Designing a nanobody against a DUF465 protein

The target is a DUF465 domain-containing protein from Sphingomonadales. Its site is a helical surface where lysines and acidic residues surround exposed leucines.

Target sequence: MSQHTPNELTKIFARDREVVTRLKASDAHFARLADEYHEVNRQVHRIEAETEAASDERFETLKKQRLKLLDELTAIVSHARTAA

Starting nanobody: EVQLVESGGGLVQPGGSLTLSCAASGFTFSRFDMAWYRQAPGKKRELVAGVSPYGNTLYMDSVKGRFTISRDNAKNSVYLQMNSLRAEDTAVYYCAAEELFDTEPAYWGQGTLVTVSS

In silico complex, binder last:
């Protein structure tokens, strides 16, 4: 089984897999946002799994950053789905 | 004028449930991240849960699996379903509207008290 970090984009956008695949290949902005999401999500996961210590404030900040990135990705996917 | 009006607080026994509601007006609700914060006596205000315009959510670990945040953009409302309540959930709960999550919320409600006690 691949290393499943909670909240992976492939699970979140499972119903839009073809759209996400196209966007990652053709839209550099989307690809950068997806990479940033992945990096932030790994940090959150390490803190949740207690393999990394963090202050409550740092943890809150990371979760908010993840939500912002996810919402931006969601907006792009939603627009691309309806334009297709 | 912006208003965020919370309701649904009260006294509940441990293990019980409550639903908090927040009615928003005076701003473009569908463009804001909405959040619930809480402040227990002697503690700083802390984030509990948030929901983005597209419906993506976050939860702090202390409430994950027990609380559910949701929003209804048509009704300009945000909700917090609280299940399996514990004494440590006792706090004043605040609805907040945030345009940028890495900054302070732009708008706050007055708060609603939740007391979890036998």
């Amino acid at each position: 089984m691949s290393q499943h970090t909670p909240n992976e984009l492939t699970k979140i956008f499972a119903r839009d897999r073809e759209v996400v695949t196209r966007l990652k290949a053709s839209d550099a902005h989307f690809a950068r946002l997806a990479d940033e999401y992945h990096e932030v999500n790994r940090q959150v996961h390490r803190i949740e799994a207690e393999t990394e210590a963090a202050s409550d404030e740092r943890f809150e900040t990371l979760k908010k950053q993840r939500l912002k990135l996810l919402d931006e990705l969601t907006a792009i996917v939603s627009h691309a789905r309806t334009a297709a | 004028e912006v208003q965020l009006v919370e309701s649904g607080g009260g006294l509940v026994q441990p293990g019980g449930s409550l639903t908090l509601s927040c009615a928003a007006s005076g701003f473009t609700f569908s463009r804001f991240d909405m959040a619930w914060y809480r402040q227990a006596p002697g503690k700083k205000r802390e984030l509990v849960a948030g929901v983005s315009p597209y419906g993506n959510t976050l939860y702090m670990d202390s409430v994950k699996g027990r609380f559910t945040i949701s929003r209804d953009n048509a009704k300009n409302s945000v909700y917090l379903q609280m299940n399996s309540l514990r004494a440590e959930d006792t706090a004043v709960y605040y609805c907040a509207a945030e345009e940028l999550f890495d900054t302070e919320p732009a708008y706050w409600g007055q708060g609603t008290l939740v007391t979890v006690s036998s």

Every complex here is modelled and every binding outcome is predicted from those models, with nothing measured. Residues are numbered sequentially along each chain, not by an antibody scheme. All replacements are made in the template, the best nanobody so far.

1. Q: What happens with asparagine in place of Ser52 and isoleucine in place of Leu58, both in CDR2? A: The mutant ranks worse. In the template, Ser52 touches target Leu67 and hydrogen-bonds to target Asp71, while Leu58 rests against target Lys63, Lys64 and Leu67. The mutant cannot be placed reliably, so its contacts are unknown.

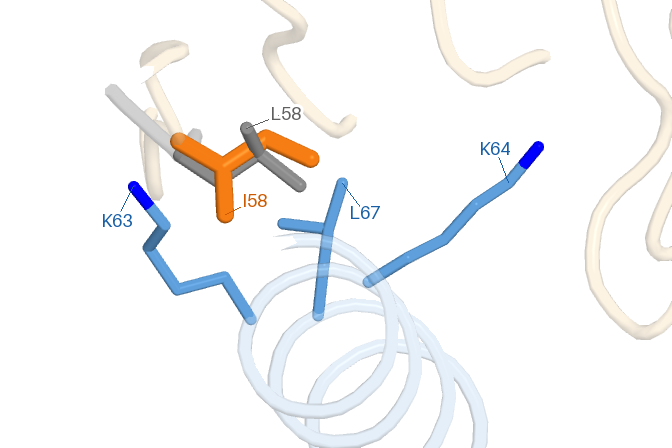
Isoleucine (orange) in place of Leu58 (gray), with target Lys63, Lys64 and Leu67 in blue. Throughout, dashed lines are the polar contacts of just the one model drawn; the discussion ignores those that don't recur across predictions.

2. Q: How does CDR2 fare with valine in place of Leu58 and histidine in place of Tyr59? A: It comes out behind in the prediction, with no dependable pose. Tyr59 bonds to target Lys63 through its backbone, which histidine could also do. Valine's shorter reach is therefore a plausible cause, though not an isolated one.

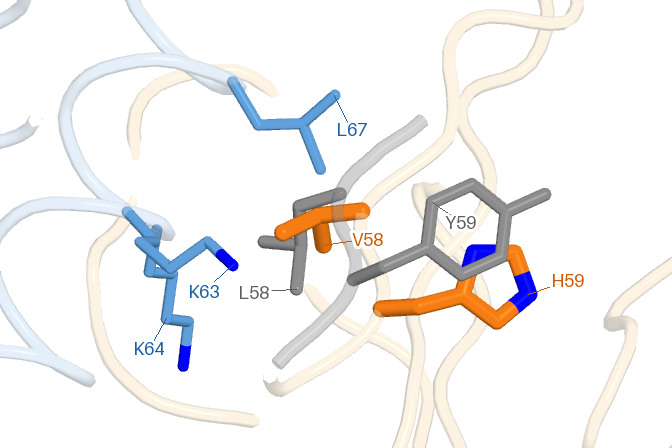
Valine and histidine in place of Leu58 and Tyr59, near target Lys63, Lys64 and Leu67.

3. Q: What about phenylalanine in place of both Tyr54 and Leu58? A: Predicted affinity falls sharply. Tyr54, in CDR2, lies against target Asp71, Thr74 and Ala75, and its backbone bonds to that aspartate. The mutant's position is uncertain, and either the lost hydroxyl at 54 or the added bulk at 58 could be responsible.

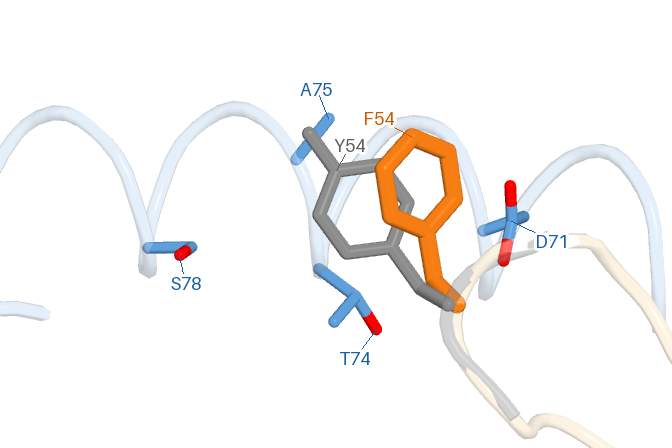
Phenylalanine in place of Tyr54, overlaid on the template's pose near target Asp71, Thr74 and Ala75.

4. Q: What follows from histidine in place of Ser52 and tryptophan in place of Asn56? A: The calculation strongly disfavors the pair. Asn56, in CDR2, touches target Leu70 and hydrogen-bonds to target Asp71 and Thr74. No clear pose emerges, but two rings may crowd this small polar network.

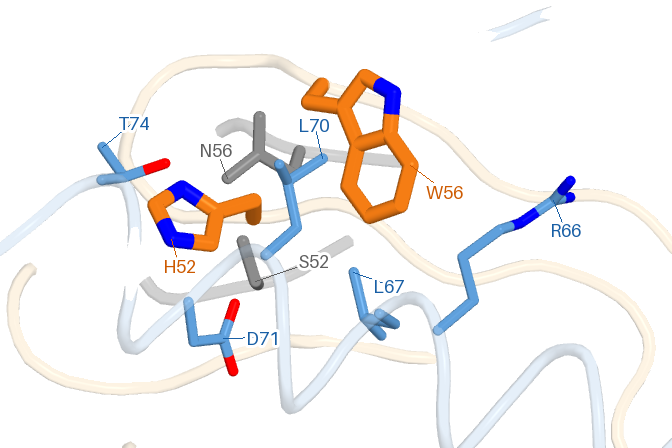
Histidine and tryptophan in place of Ser52 and Asn56, near target Leu67, Leu70, Asp71 and Thr74.

5. Q: What does valine in place of Thr57 do in CDR2? A: The mutant ranks about the same, and the template stays. Both similarly sized residues only graze target Leu67, so the threonine hydroxyl seems to matter little.

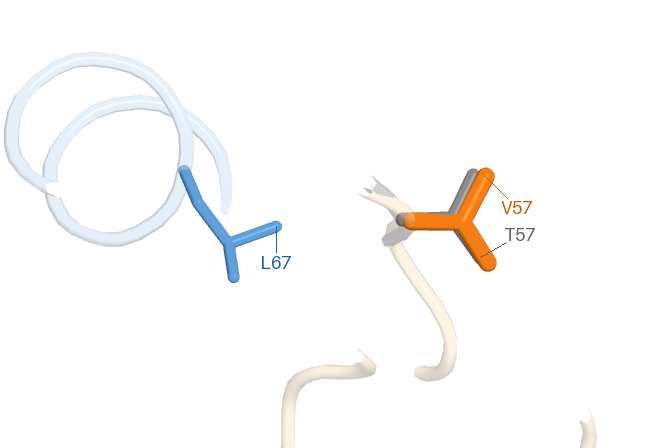
Valine in place of Thr57, beside target Leu67.

6. Q: How about aspartate in place of Asn56 and, in CDR3, tyrosine in place of Leu100? A: This mutant is far inferior by the score. Leu100 only brushes target Lys68, whereas Asn56 bonds to target Asp71, which an aspartate might repel. Without a trustworthy pose, that remains an inference.

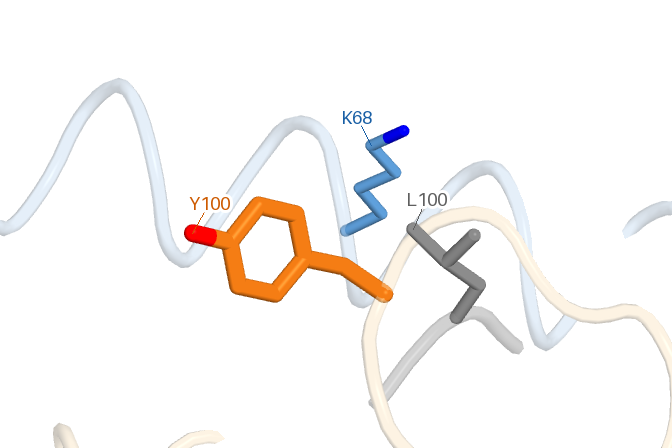
Tyrosine in place of Leu100, overlaid on the template's pose near target Lys68.

7. Q: What is the effect of methionine in place of Ser52? A: The mutant ranks far worse and has no reliable placement. Methionine removes the hydroxyl that bonds to target Asp71, and its longer chain probably lacks room beside target Leu67.

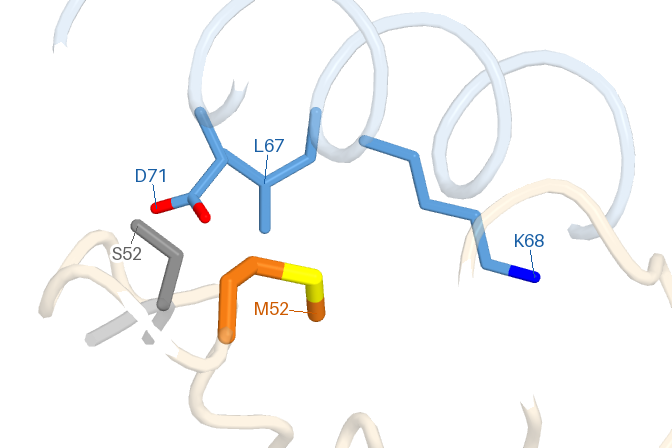
Methionine in place of Ser52, near target Leu67, Lys68 and Asp71.

8. Q: What happens with lysine in place of both Asn56 and Phe101? A: Predicted affinity falls steeply, leaving the pose unresolved. Phe101, in CDR3, has no lasting target contact. Lysine may fail to reproduce the bonds from Asn56 to target Asp71 and Thr74, although an effect on CDR3 shape is also possible.

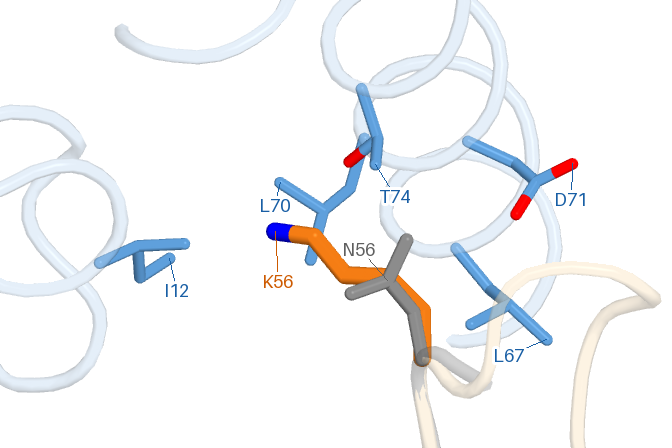
Lysine in place of Asn56, overlaid on the template's pose near target Leu70, Asp71 and Thr74.

9. Q: How does arginine in place of Ser52 fare? A: It comes out far behind in the prediction. Arginine could in principle pair with target Asp71, the serine's partner, but no convincing complex results. As with methionine, size is the likely obstacle.

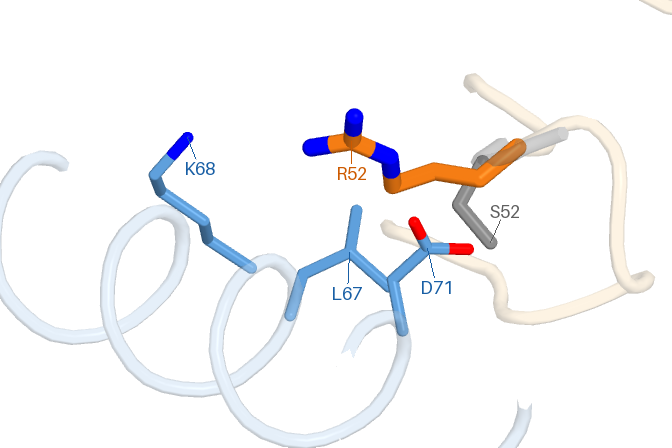
Arginine in place of Ser52, near target Leu67, Lys68 and Asp71.

10. Q: What about phenylalanine in place of Leu58 and leucine in place of Phe101? A: The pair is heavily disfavored by the calculation, and its contacts are uncertain. A rigid ring may fit poorly where Leu58 meets target Lys63, Lys64 and Leu67, but the replacement at 101 may contribute.

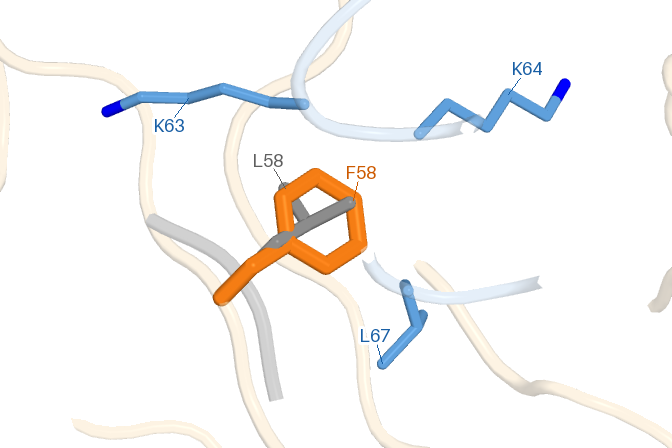
Phenylalanine in place of Leu58, near target Lys63, Lys64 and Leu67.

11. Q: What comes of serine in place of Asn56 and leucine in place of Phe101? A: This mutant ranks far worse, without a settled pose. Serine may be too short to bridge target Asp71 and Thr74 as asparagine does. However, Leu101 is shared with mutant 10 and could harm both.

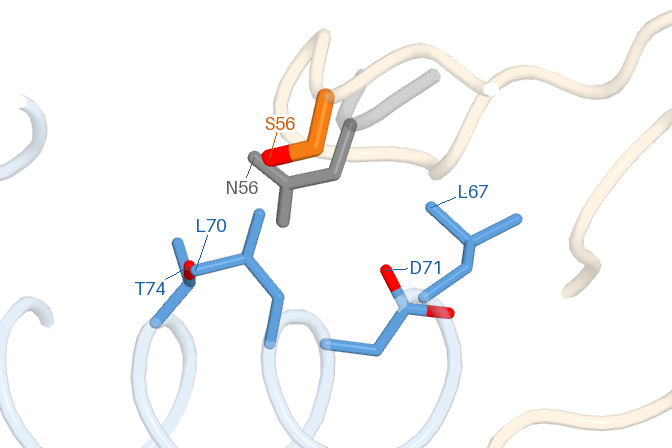
Serine in place of Asn56, near target Leu70, Asp71 and Thr74.

12. Q: What is the effect of glycine in place of Ser52? A: Predicted affinity rises, and this mutant becomes the template. Glycine gives up the hydrogen bond to target Asp71 and only skims that residue and target Leu67. Binder Tyr54 also stops packing against the aspartate. In exchange, binder Asp33 gains a salt bridge to target Lys68, and the backbones of binder Leu47 and Glu99 bond to target Glu60 and Lys68, respectively. Removing the side chain may let the whole face settle differently, consistent with the poor showing of larger residues here.

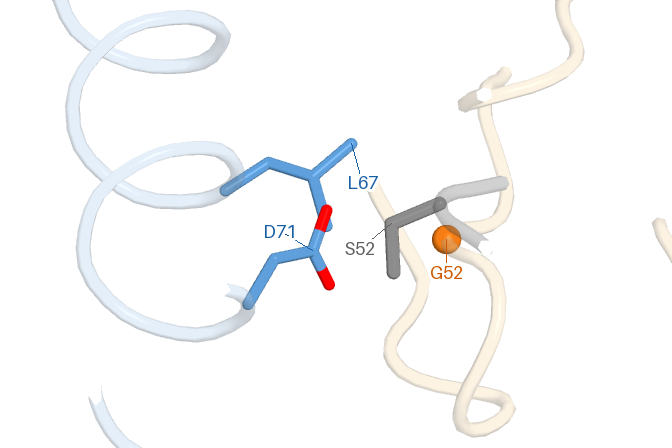
Glycine in place of Ser52, near target Leu67 and Asp71.

13. Q: What follows from arginine in place of Gly52 and phenylalanine in place of Thr57? A: The mutant is far inferior by the score. Both template residues touch target Leu67 only lightly. The new contacts cannot be established, but mutant 9 suggests that arginine alone could explain the drop.

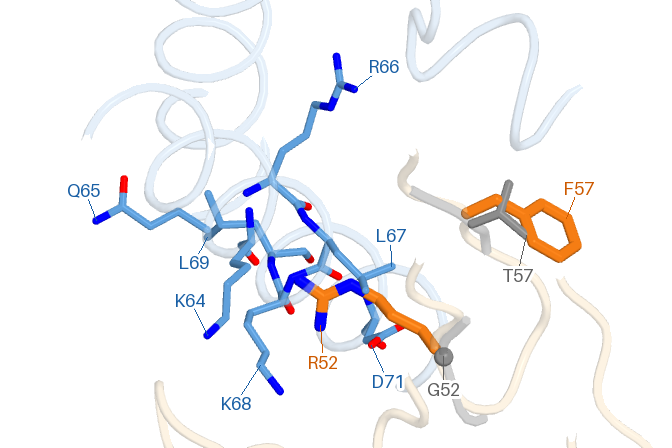
Arginine and phenylalanine in place of Gly52 and Thr57, overlaid on the template's pose near target Leu67, Lys68 and Asp71.

14. Q: How does CDR3 fare with arginine in place of Leu100 and serine in place of Asp102? A: It comes out ahead in the prediction, and both replacements join the template. Leu100 leans on target Asp71 in the Gly52 design, whereas Arg100 hydrogen-bonds to the backbone of target Lys68. Ser102 keeps the bond that the Asp102 backbone makes to that lysine. Binder Tyr54 and Asn56 gain backbone bonds to target Asp71, and Tyr54 packs against it again. Binder Asp33 no longer sits near that like charge, while binder Asp61 loses its packing against target Phe59. A more positive loop may suit target Asp71 and Glu72, but neither replacement can be credited alone.

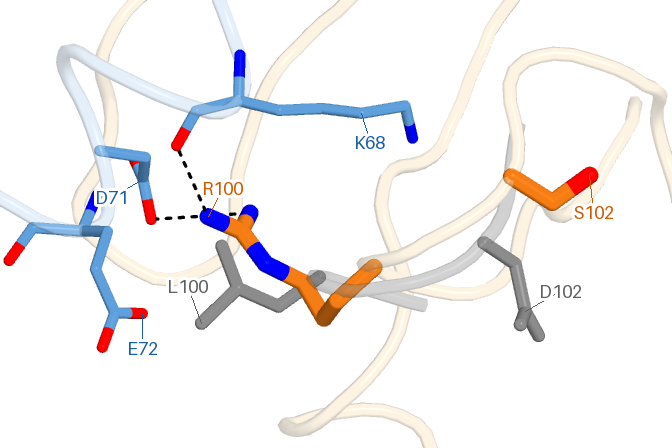
Arginine and serine in place of Leu100 and Asp102, near target Lys68, Asp71 and Glu72.

15. Q: What happens with arginine in place of Gly52 and phenylalanine in place of Leu58? A: The calculation strongly disfavors the mutant and yields no firm pose. Both positions adjoin target Leu67 in the template, so the added bulk probably crowds the helix.

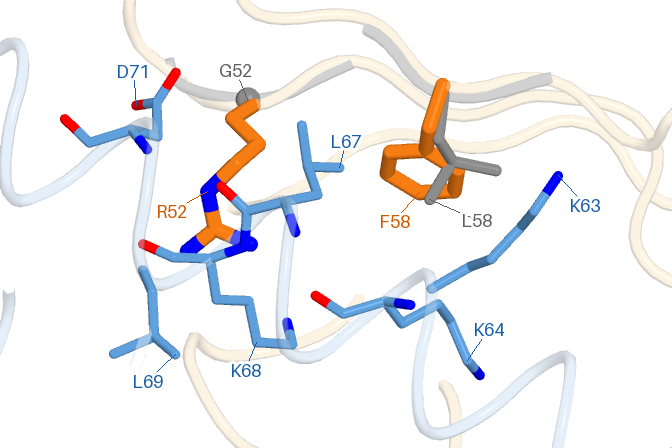
Arginine and phenylalanine in place of Gly52 and Leu58, overlaid on the template's pose near target Lys63, Lys64, Leu67 and Asp71.

16. Q: What does alanine in place of Asp33 do in CDR1? A: Predicted affinity falls a long way. Asp33 forms a salt bridge with target Lys68, while alanine makes no persistent contact. Binder Asn56 also loses its backbone bond to target Asp71, and binder Thr103 its packing against target Thr61 and Lys64. The charge pair appears to steady the neighboring loops too.

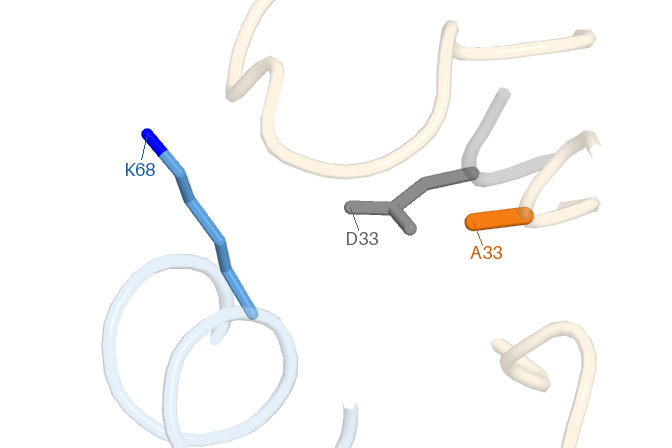
Alanine in place of Asp33, near target Lys68.

17. Q: What about aspartate in place of Leu58 and lysine in place of Arg100? A: The mutant ranks far worse, and its placement is doubtful. Aspartate puts a charge where leucine covers target Leu67, and lysine may not keep arginine's bond to the backbone of target Lys68. Their effects cannot be separated.

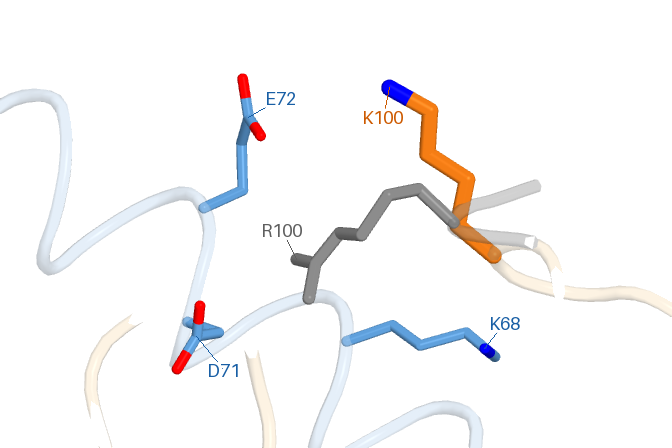
Lysine in place of Arg100, overlaid on the template's pose near target Lys68, Asp71 and Glu72.

The best design overall is mutant 14, carrying Gly52, Arg100 and Ser102. It ranks far better than the start, and its predicted interface is moderately confident.

Final nanobody: EVQLVESGGGLVQPGGSLTLSCAASGFTFSRFDMAWYRQAPGKKRELVAGVGPYGNTLYMDSVKGRFTISRDNAKNSVYLQMNSLRAEDTAVYYCAAEERFSTEPAYWGQGTLVTVSS

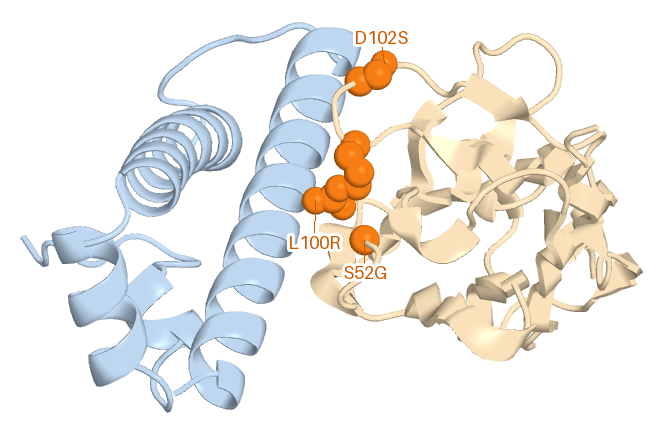
The final complex, with the target pale blue, the binder pale orange and side chains that differ from the start as orange spheres.

The predictions favor a binder that meets the target's lysines with acidic side chains: Asp33 for target Lys68, Glu98 for target Lys64 and Lys68, and Asp61 for target Lys63. Of these, only Asp33 is tested by replacement. Framework residues Tyr37, Leu47 and Met60 add contacts around target Phe59, Glu60 and Lys64.

In CDR2, they favor glycine at 52, with Tyr54 and the Asn56 amide engaging target Asp71 and Thr74, and nonpolar Leu58 covering target Leu67. In CDR3, they favor Arg100 and Ser102 together beside target Lys68. The clearest things to avoid are bulk at 52 and loss of the acid at 33. Replacements at 54, 56, 58 and 101 are also disfavored, although that evidence comes entirely from paired changes.